Q: A tyrosine on one strand of the target, a DUF1579 domain-containing protein from Variovorax, meets both helices of a 63-residue minibinder. What surrounds it?

Target: MSAALFAAAAVHAQALPPGVRLGMSAEELQAALPAAERVQRPQRLSGGLVGSWRAAPVEMAGLLFEPTFFFAASELRRVEYVASAQSTPDAGSSAFTALVQWGRGAFGSELSSRDPGSAYAAWVSNDTDIYVQQQSGDPRRASVRLVYKARQLRDGSEL

Starting binder: GVRLTYGPFTVEVPLRLALDKDDFFRAVLEYAKKNGLTVSYSELEKAAEALLQAHRRAVEEAQ

A: That is Y120. Binder helix 1 covers it and L111, D20, D22 and D23 face the basic R78 and K149, and Y41 in helix 2 lies along S113 to D115. Numbers above 63 are the target's; lower ones are the binder's unless specified. All structures and effects on binding here are computed, not measured.

Q: What comes of D to L at position 22, F to R at position 25 and Y to F at position 41?

A: This mutant scores below the start, which remains the working design. L22 gives up the salt bridge to R78 and hydrogen bond to Y131, while F41 loses its hydrogen bonds to S113, D115, Q133 and Q135. R25 still rests against Y120. Either set of polar losses could be responsible.

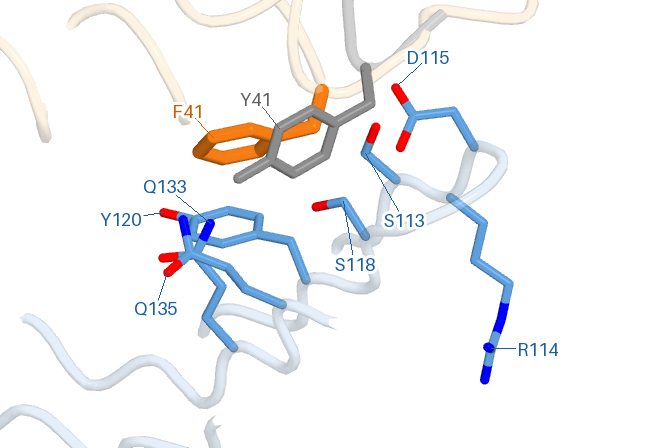
Y to F at position 41 near Q133 and Q135, with the old side chain gray, the new orange and target residues blue. In every panel, a dashed line is a polar contact in that particular model; a bond that most other predictions lack is treated as absent in the text.

Q: And R to Y at position 26, L to V at position 29 and S to N at position 40?

A: They are predicted to diminish binding sharply. In helix 1, R26 paired with D129, and L29 covered L111 and Y120; loop residue S40 only grazed the target. The mutant cannot be placed reliably, so its contacts are unknown.

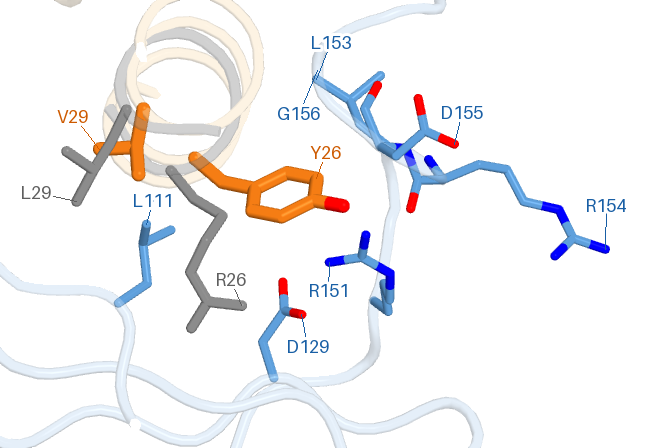
R to Y at position 26 and L to V at position 29, overlaid on the earlier pose near L111 and D129.

Q: What about E to L at position 12, D to P at position 23 and R to L at position 26?

A: The result scores far below the working design, with no dependable complex. The charges pairing D23 with K149 and R26 with D129 are gone, and proline may distort helix 1.

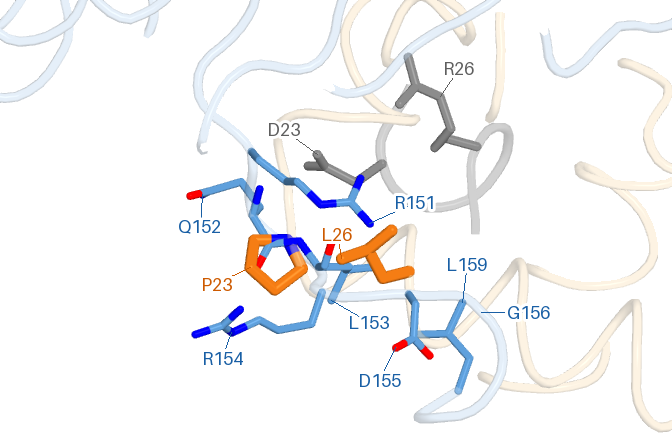
R to L at position 26 and D to P at position 23, overlaid on the earlier pose near R151 and Q152.

Q: R to H at position 26 alone?

A: It is predicted to diminish binding. Histidine touches A122 and hydrogen-bonds to Y120, but loses arginine's links to D129 and the W123 backbone, probably because it is shorter and mostly neutral.

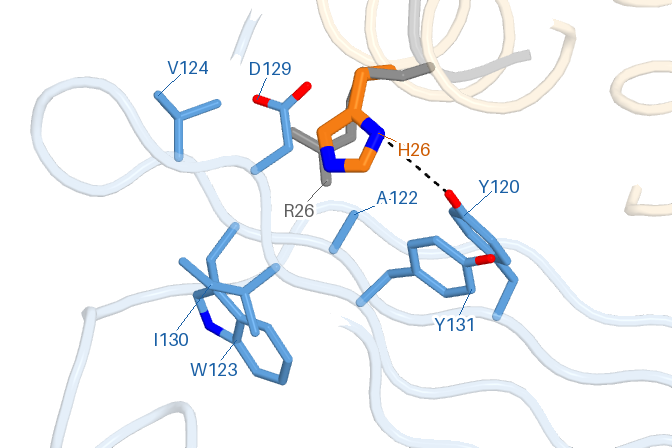
R to H at position 26, beside Y120, W123 and D129.

Q: How about A to P at position 18, F to R at position 25 and Y to F at position 41?

A: This scores above the start and becomes the working design. Loop position 18 leaves the target's G47 to graze Q152, R25 stays on Y120, and F41 keeps its backbone bonds to S113 and D115. V39 gains one to S113. The first mutant also had R25 and F41, so the difference points to adding P18, retaining D22, or both.

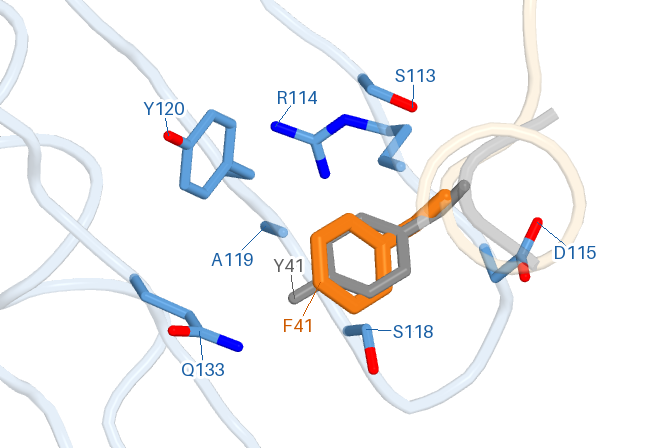
Y to F at position 41, among S113, D115 and Y120.

Q: R to K at position 16, D to S at position 22 and A to M at position 27?

A: Together they are predicted to diminish binding. S22 loses the R78 salt bridge and Y131 hydrogen bond, which may outweigh M27's closer contact with L153. Position 16 has no stable contact either way.

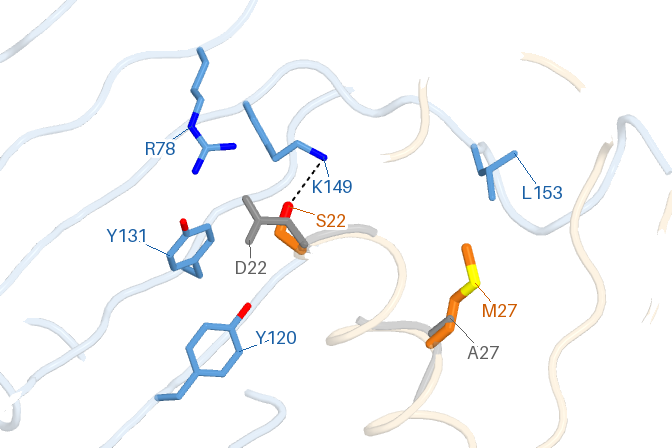
D to S at position 22 and A to M at position 27, with R78, Y131 and L153.

Q: What does F to Y at position 41 do?

A: Restoring tyrosine is predicted to boost binding, and it is carried forward. The backbone bonds persist, while the residue adds contact with A119 and a hydrogen bond to Q133. Only a hydroxyl is new, so its pairing with that glutamine is a plausible cause.

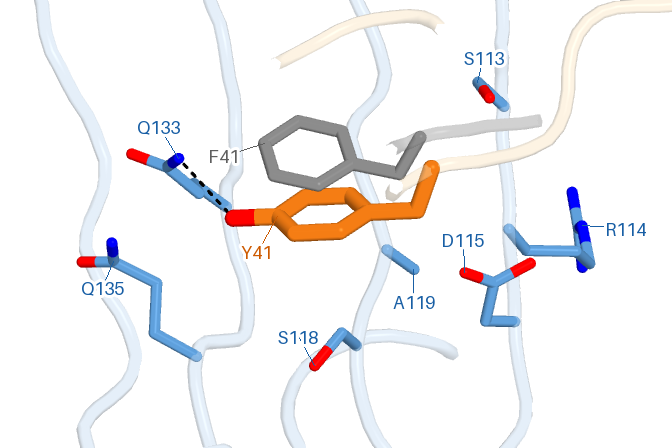
F to Y at position 41, near A119 and Q133.

Q: Then L to Y at position 29, E to W at position 30 and S to Y at position 40?

A: That combination scores far below the working design and has no trustworthy placement. L29 and E30 lay against L111, and the S40 backbone bonded to S113. Bulky rings may not fit there.

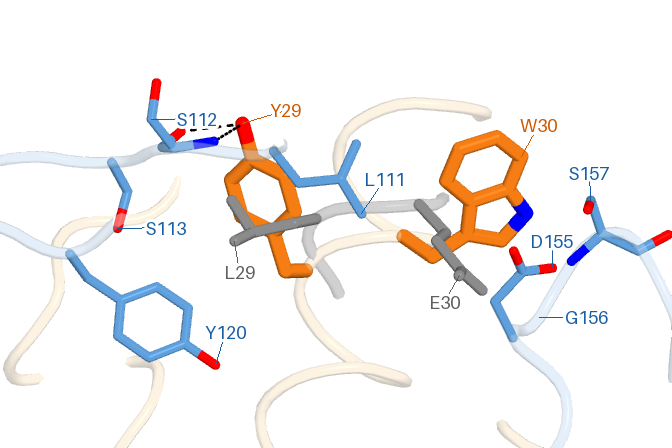
L to Y at position 29 and E to W at position 30, superimposed on the earlier pose near L111 and Y120.

Q: E to A at position 12, E to Q at position 30 and Y to F at position 41?

A: These are predicted to diminish binding greatly. A12, on strand 2, settles against L159, but Q30 loosens from L111 and F41 loses the Q133 bond. D22 also parts from K149. These modest shifts do not fully explain so large a drop.

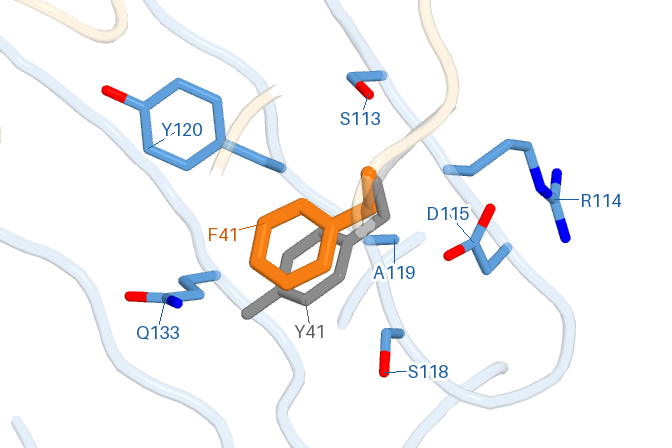
Y to F at position 41, beside Y120 and Q133.

Q: And P to D at position 18, R to K at position 25 and Y to F at position 41?

A: This scores about level with the working design and is not kept. D18 loses the backbone bond to Q152. F41 no longer hydrogen-bonds to Q133, but K25 now does, perhaps compensating.

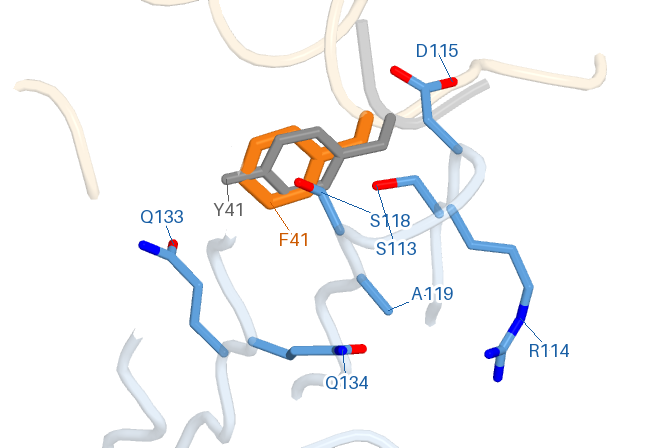
Y to F at position 41, with D115, S118 and Q133.

Q: What of D to W at position 20, L to M at position 29 and V to H at position 39?

A: The mutant scores far below the working design. W20 trades the loop's salt bridge with K149 for packing there and against the target's S46 and L49. M29 still covers L111 and Y120, and H39 still bonds to S113, so the lost charge or added bulk at position 20 is a reasonable suspect.

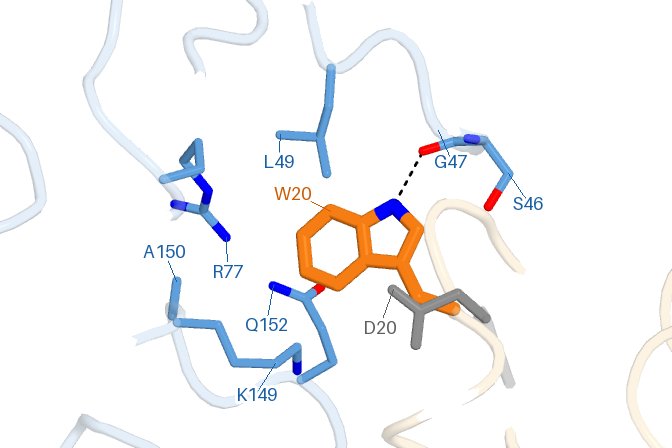
D to W at position 20, near the target's S46, L49 and K149.

Q: K to R at position 33, K to A at position 34 and Y to L at position 41?

A: They are predicted to diminish binding. R33 reaches the E110 backbone, and position 34 has no lasting contact. L41 keeps its backbone bonds but loses Y120 and Q133, suggesting that backbone pairing alone is worth less.

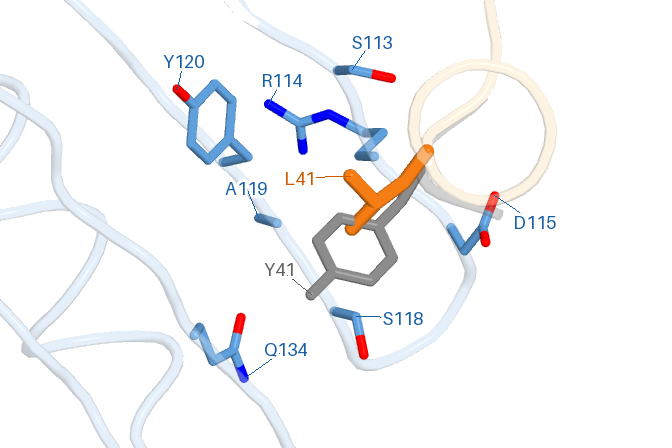
Y to L at position 41, alongside R114, D115 and Y120.

Q: How do E to F at position 12, D to L at position 23 and Y to K at position 41 fare?

A: They score far below the working design, and the binder's position is uncertain. They remove the aspartate that engaged K149 and Q152, and the ring against Y120; either loss could matter.

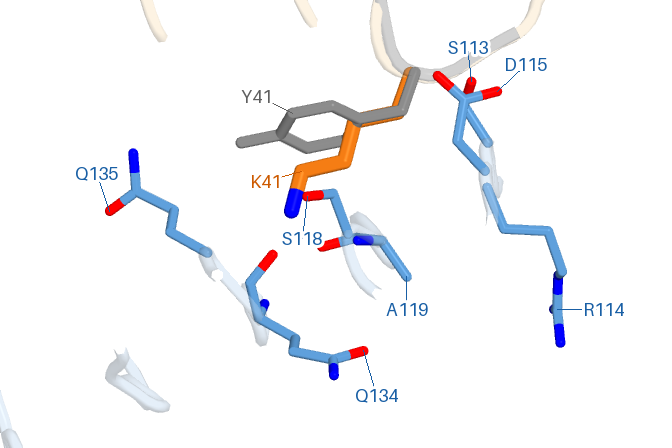
Y to K at position 41, mapped onto the earlier pose near S113 and D115.

Q: D to N at position 22, A to L at position 27 and H to F at position 55?

A: This set is predicted to boost binding and gives the new working design. N22 surrenders its salt bridges but hydrogen-bonds to Y120, while D20 picks up R78. L27 nestles against L153, which alanine only brushed; F55 makes no stable contact. The amide may suit these tyrosines better than leucine or serine did, but no mutation is isolated.

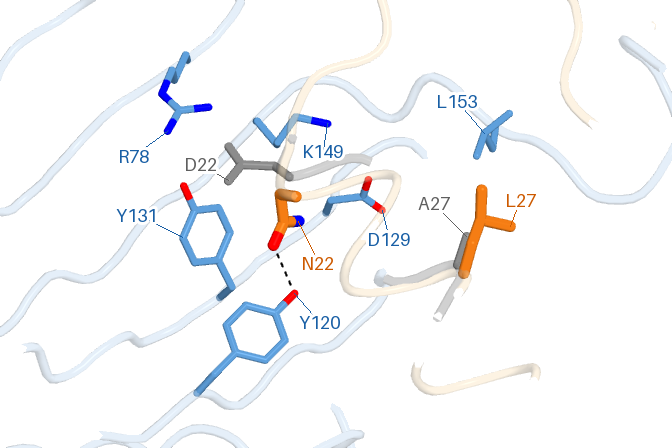
D to N at position 22 and A to L at position 27, with Y120, Y131 and L153.

Q: What happens with Y to Q at position 41?

A: It scores below the working design. Glutamine preserves the backbone bonds and reaches the Y120 backbone, but loses the packing against Y120 and the Q133 bond. Polarity apparently cannot replace the ring and its reach.

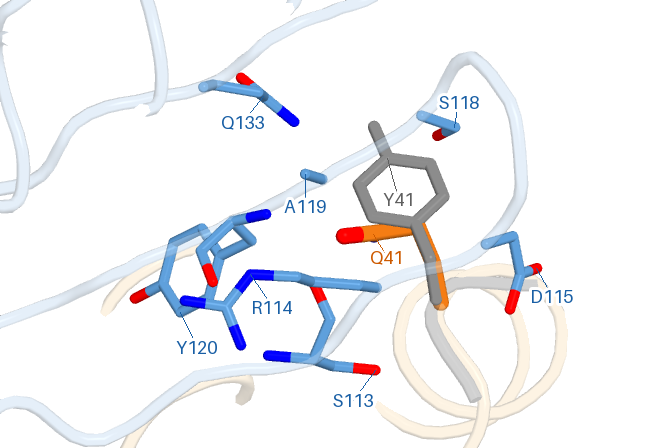
Y to Q at position 41, near Y120 and Q133.

Q: R to Y at position 16, L to I at position 44 and E to R at position 45?

A: These are predicted to diminish binding severely, leaving no reliable arrangement. In helix 2, L44 sat against S113 and Y120, and E45 skimmed Q133. Altered branching or reversed charge might disturb that fit.

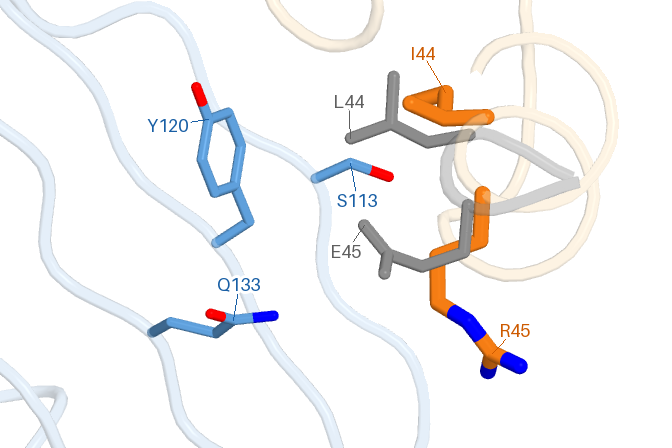
L to I at position 44 and E to R at position 45, overlaid on the earlier pose by S113, Y120 and Q133.

Q: And R to D at position 16, R to M at position 26 and Q to E at position 53?

A: Predicted binding is essentially unchanged, and the working design stays. Positions 16 and 53 lack lasting contacts. R26 touches the target only lightly in this design, which may be why methionine against A122 and D129 serves equally.

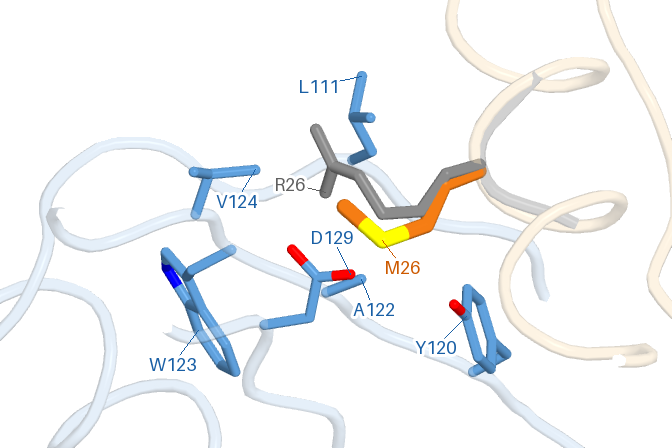
R to M at position 26, beside A122 and D129.

Q: Which design is best overall?

A: The one carrying P18, N22, R25, L27 and F55, which scores far above the start with a confidently predicted interface: GVRLTYGPFTVEVPLRLPLDKNDFRRLVLEYAKKNGLTVSYSELEKAAEALLQAFRRAVEEAQ

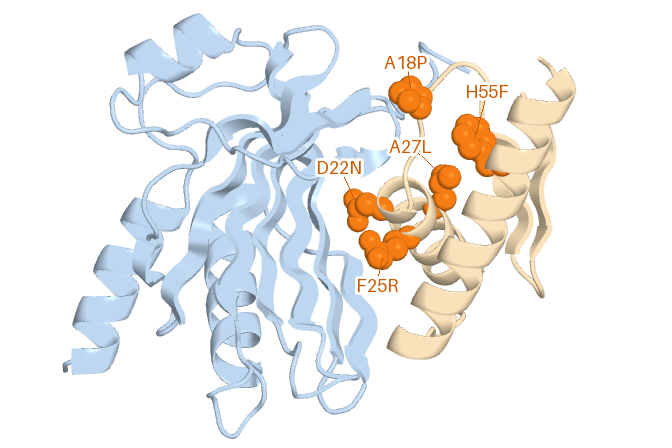
The final complex, with the target pale blue, the binder pale orange and side chains that differ from the start as orange spheres.

Q: What does this target want from a binder?

A: The predictions favor backbone hydrogen bonds from positions 39 to 42 to S113 and D115, with tyrosine at 41 reaching both Y120 and Q133. Phenylalanine there is sometimes tolerated, but scores lower in direct comparison. N22, R25, L29 and L44 surround Y120, L29 and E30 cover L111, and L27 meets L153. Aspartates at 20 and 23 complement the basic patch of R78 and K149.

They disfavor losing the ring at 41 and, in the starting design, histidine at 26. Hydrophobic replacements for those aspartates and changes at 29, 30 or 44 also look risky, though that evidence comes only from combined mutations.